# Fitting a minibinder to a DUF2283 domain-containing protein

This site on a DUF2283 domain-containing protein poses a problem of mixed chemistry. An exposed strand offers backbone hydrogen bonds, nonpolar side chains need covering, and close beside them lie acidic groups that are costly to shield from water without a polar partner. A 63-residue minibinder has to accommodate all of these at once.

Target sequence: MEKKSFKVSYDSDEDIISLHSEGAKSKFSFDLELPKGDVVIDYGFDGSVVGLEFFNASNYFPFLKKVKNSTKLNGRFSVQYGRNWAQISFTISAPGIPNQVNNSIISPYNKRMILSH

Starting binder: RRRRAERVERYRRRHGRDVPIIRFSLASLSPEKRERVRRRLRRLGIPDPDELVRILANMVLVQ

The two are predicted to dock like this:
Amino acid sequence: MEKKSFKVSYDSDEDIISLHSEGAKSKFSFDLELPKGDVVIDYGFDGSVVGLEFFNASNYFPFLKKVKNSTKLNGRFSVQYGRNWAQISFTISAPGIPNQVNNSIISPYNKRMILSH
Amino acid sequence: RRRRAERVERYRRRHGRDVPIIRFSLASLSPEKRERVRRRLRRLGIPDPDELVRILANMVLVQ
């Protein structure tokens, strides 16, 4: 049985949330300088997206302002790959908080860039 | 000096994610590229497409 497991961590002091596919090793990253904060996308050795990291995370996910350091977060993502982009659909939730975040982000994706770095 | 870039690099090094980083920053986009990307985002149903248009146009230019 092949299921992806994800590790989600929120650093409330730095306001950074990370979602990473467990067991996947990152080869390089894209840092997208967006108005709300940097979004870092990790790519593995097979060219797949293996991680997401949001800087200034509460700008993206306001519910994080209510999250205590002891709160265990859950999350996952899936990716649709296009010719020049990767659409990353993700969810983030916390036990006891009724609203689950479901959203997506577009990463630069180019086979040539991934291979030539 | 790039304070955002330094923060990202420092945090990731501290957490064992010290891999090469390719940085994409917002730049002026041609109207033609902006509209082409906007149409694609609309078909995909992506929320807040205006924020993403700049990223995709820069990605095409890197090609």

All structures and outcomes here come from computed predictions of the interface, and no affinity has been measured.

At the start, the binder's first helix lies across the acidic region, and its strand and the preceding loop pair with target residues S29 to E33. Each step is compared with the template, meaning the best design so far.

## Step 1: R40->W/E51->M

Is R40->W/E51->M predicted to improve binding, or is it a liability?

Prediction: Neither; it's about neutral. Binder positions 40, in the second helix, and 51, in the third, make no lasting contact with the target before or after, so the nonpolar side chains seem to find nothing to cover. Binder L26 leaves target P35 at no evident cost. The template stays.

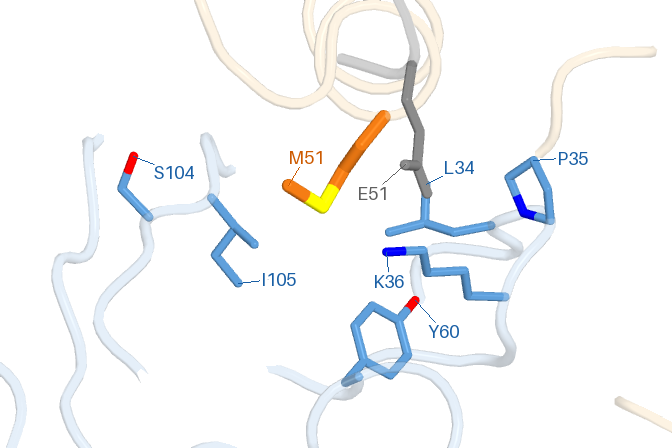
E51->M near target L34, P35 and I105, with the old side chain gray, the new one orange and target residues blue. These views use one predicted model apiece and draw its polar contacts as dashes; some don't hold up in repeat predictions, and the text doesn't count them.

## Step 2: V19->L

Does V19->L make this a better binder in the model?

Prediction: No, it's much the same. In the loop before the binder's strand, V19 rests against target S26, K27 and F28, whereas leucine touches only S26. New packing between the third helix and target L34, P35 and I106 may compensate, although binder R7 also loses its salt bridge to target E14. Valine stays.

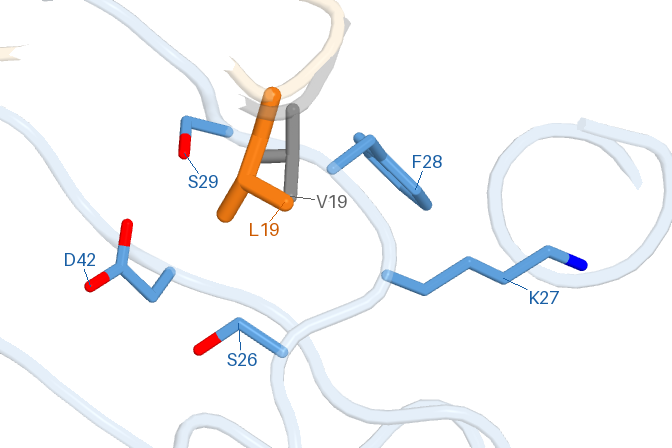
V19->L beside target S26, K27 and F28.

## Step 3: V19->P/I22->Y

What does V19->P/I22->Y do to the binder's predicted affinity?

Prediction: Lowers it sharply, and no reliable pose emerges. Binder I22 normally lies against target F28 and F30 while its backbone pairs with target S29 and D31. Tyrosine may be too bulky there, or proline may distort the loop leading into the strand. The two causes cannot be separated, and both swaps are dropped.

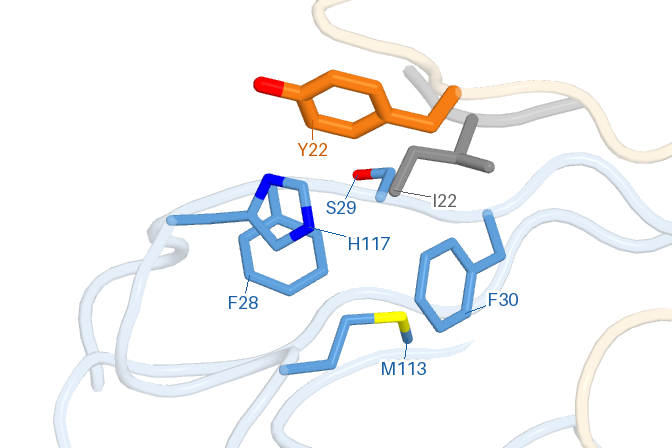
I22->Y beside target F28, S29 and F30.

## Step 4: L52->A

Briefly: L52->A and predicted binding?

Prediction: No real effect. In this pose, neither leucine nor alanine at position 52 of the binder's third helix stays in touch with the target, so trimming the side chain probably costs the interface little. Binder L26 again slips off target P35. Leucine is retained.

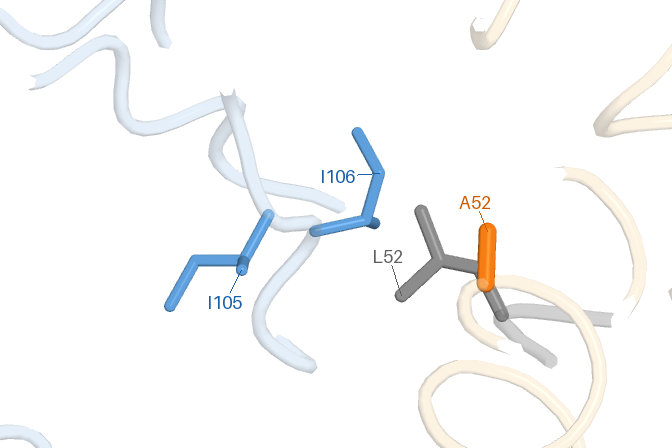
L52->A near target I105 and I106.

## Step 5: L44->T

How would you characterise the modelled effect of L44->T on binding?

Prediction: Neutral; binding is essentially unaltered. The pose moves, but position 44 in the binder's second helix has no persistent target partner with either side chain. That may be why a smaller, more polar residue is tolerated. The template is unchanged.

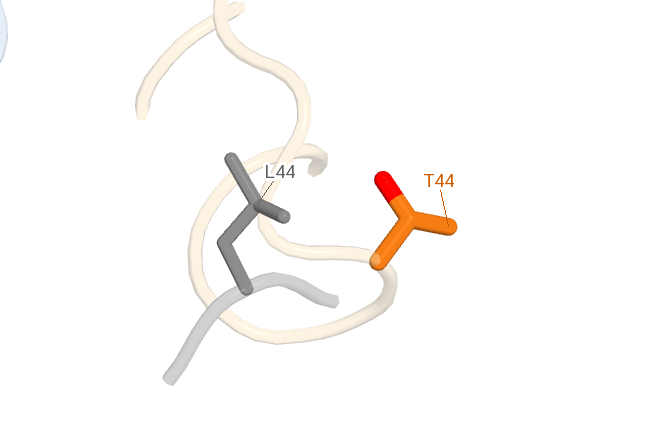
L44->T, with the old binder overlaid on the new pose and no target residue near enough to draw.

## Step 6: R40->W

Is R40->W alone expected to help binding, or to hinder it?

Prediction: Neither; it's about neutral. As in step 1, the binder's tryptophan finds no regular partner, and binder L26 loses target P35. A large aromatic ring apparently adds little unless it meets the target. Arginine stays.

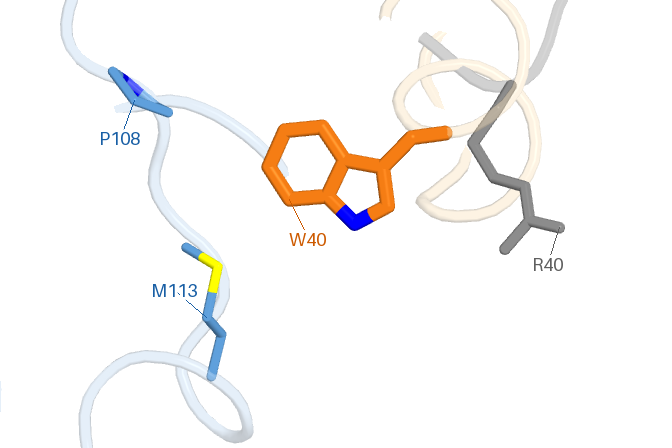
R40->W near target P108 and M113, with the old binder overlaid on the new pose.

## Step 7: L56->Q/M59->D

Does L56->Q/M59->D give a better binder in the model?

Prediction: No, it's hardly different. Both swaps put polar groups on the binder's third helix. Aspartate gives up the packing of M59 against target W85 and P108, while Q56 makes a backbone hydrogen bond with target N103 where leucine had no partner. The pose shifts, and binder L52 forms a backbone pairing with target I106. Gains and losses may cancel, and neither swap is kept.

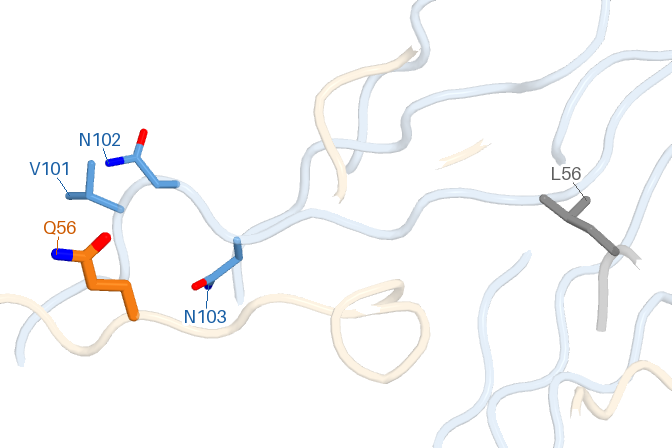
L56->Q near target V101, N102 and N103, with the old binder overlaid on the new pose.

## Step 8: Y11->K

What does Y11->K do to predicted affinity for the target?

Prediction: Raises it greatly. In the binder's first helix, Y11 hydrogen-bonds to target D11 and lies against target E14, I16, E53 and F55. Lysine keeps the packing on I16 and F55 and forms a salt bridge with E53, a bridge that binder R17 gives up. A hydrocarbon stem with a positive tip plausibly suits this mixed patch better than a ring pressed against acids.

The pose also shifts. Binder L26 moves from target P35 to L32, and the backbones of binder L26 and A27 bond to target E33. This extended pairing may account for part of the gain. The variant becomes the template.

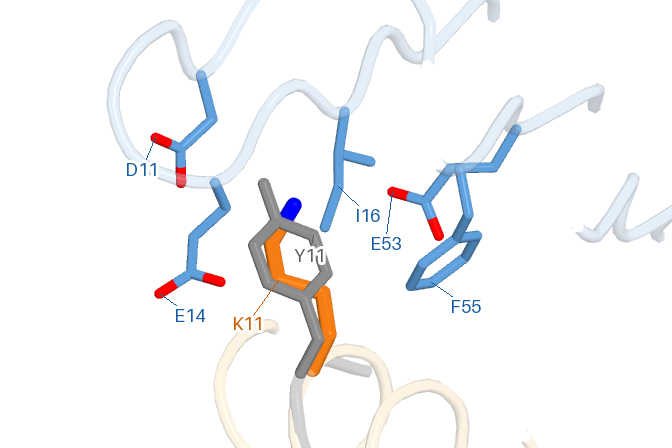
Y11->K among target D11, E14, I16, E53 and F55.

## Step 9: L52->Q

Briefly: L52->Q and modelled binding?

Prediction: Impairs it severely, leaving no dependable pose. In the new template, binder L52 sits against target W85 and P108, a nonpolar surface that probably suits an amide poorly. Alanine was tolerated here in step 4, but in a pose where this position lay clear of the target. Leucine stays.

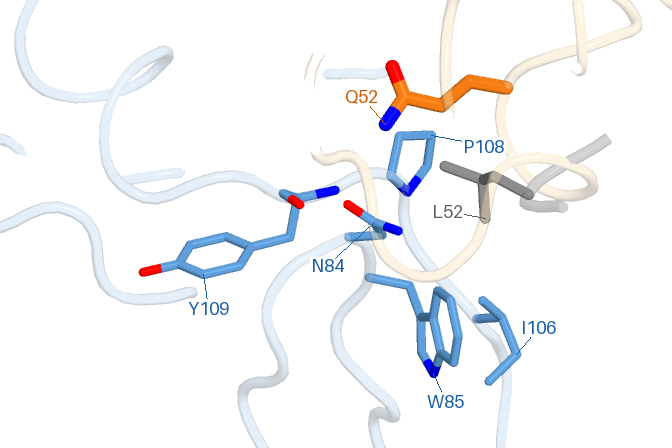
L52->Q near target W85, I106 and P108, with the variant overlaid on the earlier design's pose.

## Step 10: P20->A

How would you characterise the predicted effect of P20->A on binding?

Prediction: Very unfavourable; the model cannot place the binder with confidence. Binder P20 rests on target F28 and makes a backbone hydrogen bond with target S29. Alanine could make the same bond, so what is missing is probably the ring's packing or its restraint on the loop entering the strand. Proline is retained.

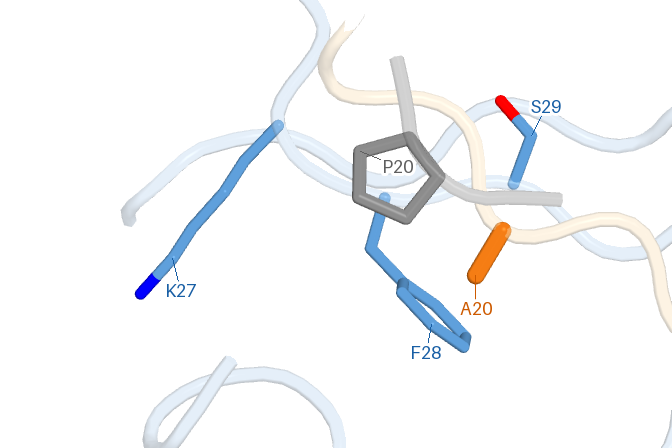
P20->A beside target K27, F28 and S29.

## Step 11: R17->K/M59->L

Is R17->K/M59->L predicted to improve binding, or is it a liability?

Prediction: It's a serious liability. In the binder's loop, R17 packs against and hydrogen-bonds to target H20; lysine turns instead to target S18 and E53. In the third helix, M59 covers target I105 and I106, but leucine reaches only I106. Binder L41, L44 and E51 also lose their hold on target P108, F30 and W85, respectively. Either swap could be responsible, and both are dropped.

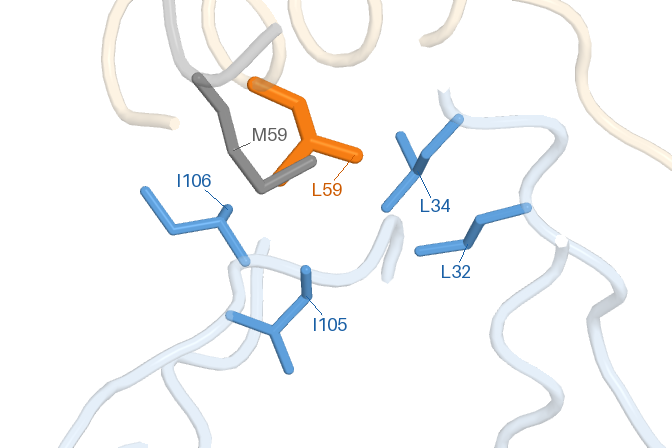
M59->L near target L32, L34, I105 and I106.

## Step 12: V19->E/D48->E

Does V19->E/D48->E make a better binder, as modelled?

Prediction: No, a worse one. Binder E19 still touches target K27 and F28 and hydrogen-bonds to S26, but brings a negative charge close to target D42. In another binder loop, E48 forms a salt bridge with target R112, where aspartate only grazed target N84. Binder A27, L41 and L44 lose contacts too. Repulsion at position 19 is a plausible cause, though it is not isolated. The template stays.

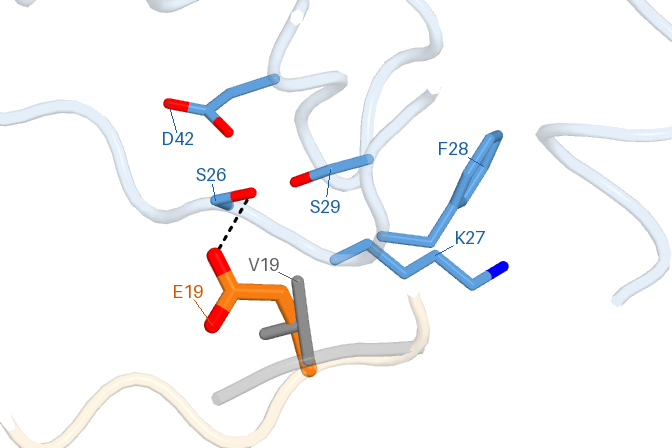
V19->E near target S26, K27, F28 and D42.

## Step 13: R17->K/L41->G

What does R17->K/L41->G do to the computed affinity?

Prediction: Lowers it sharply. Binder K17 again trades target H20 for S18 and E53. Glycine removes the packing of binder L41 on target P108 and may loosen the second helix. The pose shifts, and binder L26 loses target L32 and E33. Appearing in two large setbacks makes R17->K suspect, but it is never tested alone. Neither swap is kept.

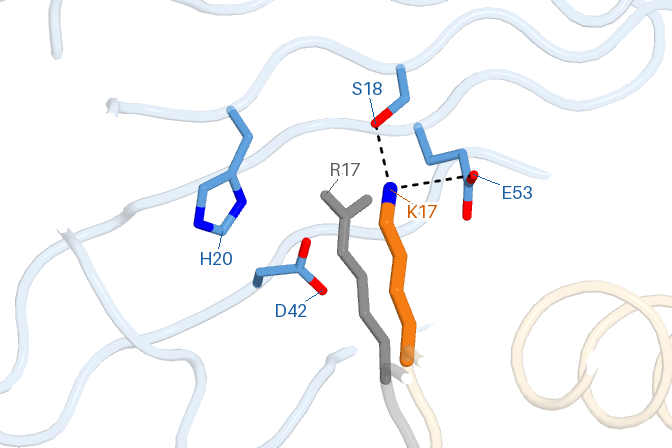
R17->K among target S18, H20, D42 and E53.

## Step 14: F24->Y

Briefly: F24->Y and predicted binding?

Prediction: Impairs it badly, with no trustworthy pose. On the binder's strand, F24 nestles among target F30, L32 and P108 while its backbone pairs with target D31 and E33. Tyrosine adds only a hydroxyl, which suggests that this nonpolar pocket lacks either the room or a hydrogen-bond partner for it. Phenylalanine stays.

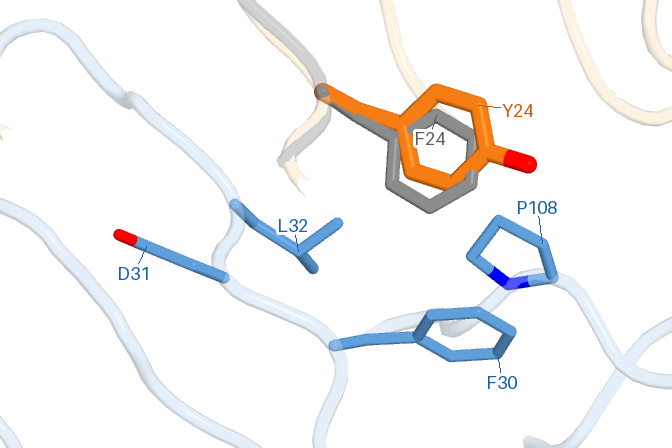
F24->Y among target F30, D31, L32 and P108.

## Step 15: I21->L/I55->R

How would you characterise the modelled effect of I21->L/I55->R on binding?

Prediction: Favourable; binding improves. On the binder's strand, L21 settles against target S29 and D31, which isoleucine only brushed. In the third helix, R55 keeps the packing on target W85 and I106, presumably through its long stem. Binder I46 gains target P108 and M113, and binder Q63 gains target L34, while binder S25 loses a hydrogen bond to target E33. Neither swap can take the credit alone, and both enter the template.

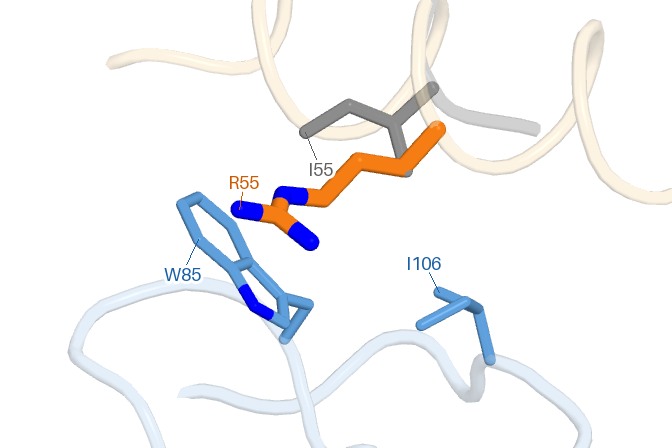
I55->R beside target W85 and I106.

## Step 16: L44->V/E51->S

Is L44->V/E51->S expected to help binding, or to hinder it?

Prediction: Neither; it's about neutral. Binder L44 now packs against target F30 and M113, which valine scarcely reaches. Binder S51 skims target N84, whereas glutamate lay on target W85. Shortening both side chains costs little, suggesting that these contacts are secondary. The template is unchanged.

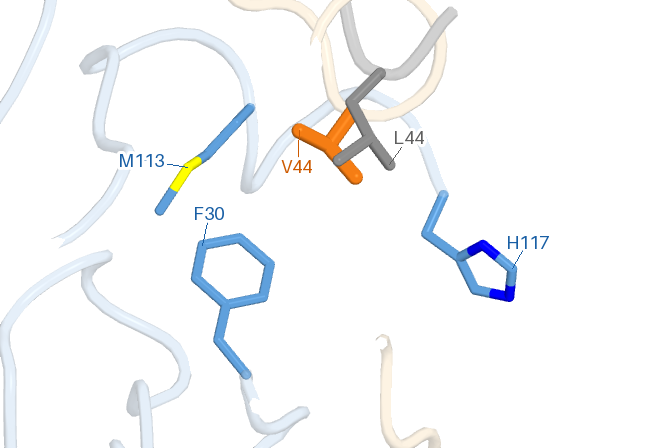
L44->V near target F30, M113 and H117.

## Step 17: V53->I

Does V53->I make this a better binder in the model?

Prediction: No, it's much the same. Neither side chain at this position in the binder's third helix engages the target. Contacts rearrange elsewhere, with binder A27 gaining target L34 and binder V60 leaving target P35, to no clear net effect. Valine stays.

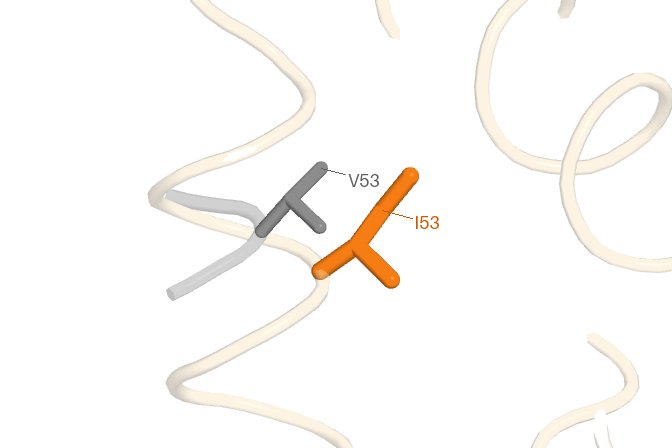
V53->I, with no target residue near enough to draw.

## Step 18: V60->L

What does V60->L do to the binder's predicted affinity?

Prediction: Lowers it. Both side chains, near the end of the binder's third helix, touch target P35, so the local contact does not explain the drop. Binder I46 loses target P108 and binder Q63 loses target L34, although binder S25 regains its bond to target E33. The longer leucine may nudge the helix out of position. Valine is retained.

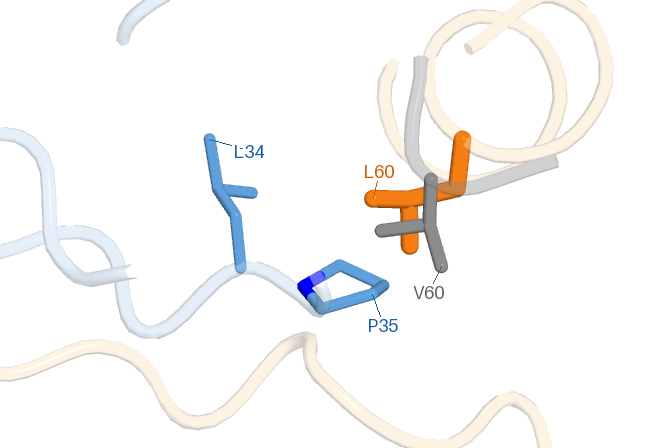
V60->L beside target L34 and P35.

## The resulting design

The best design overall is the template from step 15, carrying Y11->K/I21->L/I55->R. It is predicted to bind far better than the starting binder, with a confidently modelled interface.

Final binder: RRRRAERVERKRRRHGRDVPLIRFSLASLSPEKRERVRRRLRRLGIPDPDELVRRLANMVLVQ

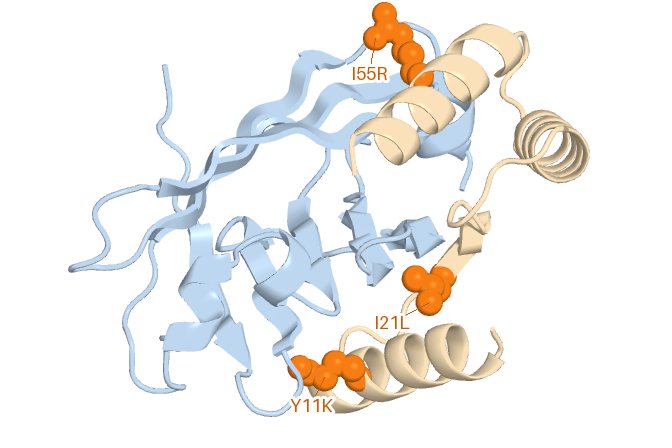
The final complex, with the target pale blue, the binder pale orange and side chains that differ from the start as orange spheres.

## What this target wants from a binder

The predictions favor backbone pairing along target S29, D31 and E33, supplied by binder positions 20, 22, 24, 26 and 27. Around it they favor closely fitting nonpolar side chains: binder P20 on target F28, I22 on target F30, and F24 among target F30, L32 and P108. Alanine at 20 and tyrosine at 24 are each enough to lose a confident pose.

Over the acidic region, the favored design places binder R4, R7, R12 and R23, which form salt bridges with target E14, D31, E33, D38, D42 and E53. Position 11 does far better with lysine than tyrosine. In the final model it packs on target I16 and F55 without the salt bridge of step 8, so charge pairing may not be the whole explanation.

On the nonpolar surface around target W85, I106 and P108, the predictions favor leucine over glutamine at binder position 52. Arginine at 55 is favored in combination with leucine at 21, and valine is preferred to leucine at 60, against target P35.

Paired swaps give less certain grounds for keeping binder R17, L41, I22 and M59, and for avoiding proline or an acid at 19. Swaps at positions that do not touch the target bring no predicted gain, but which positions those are needs checking again whenever the pose moves.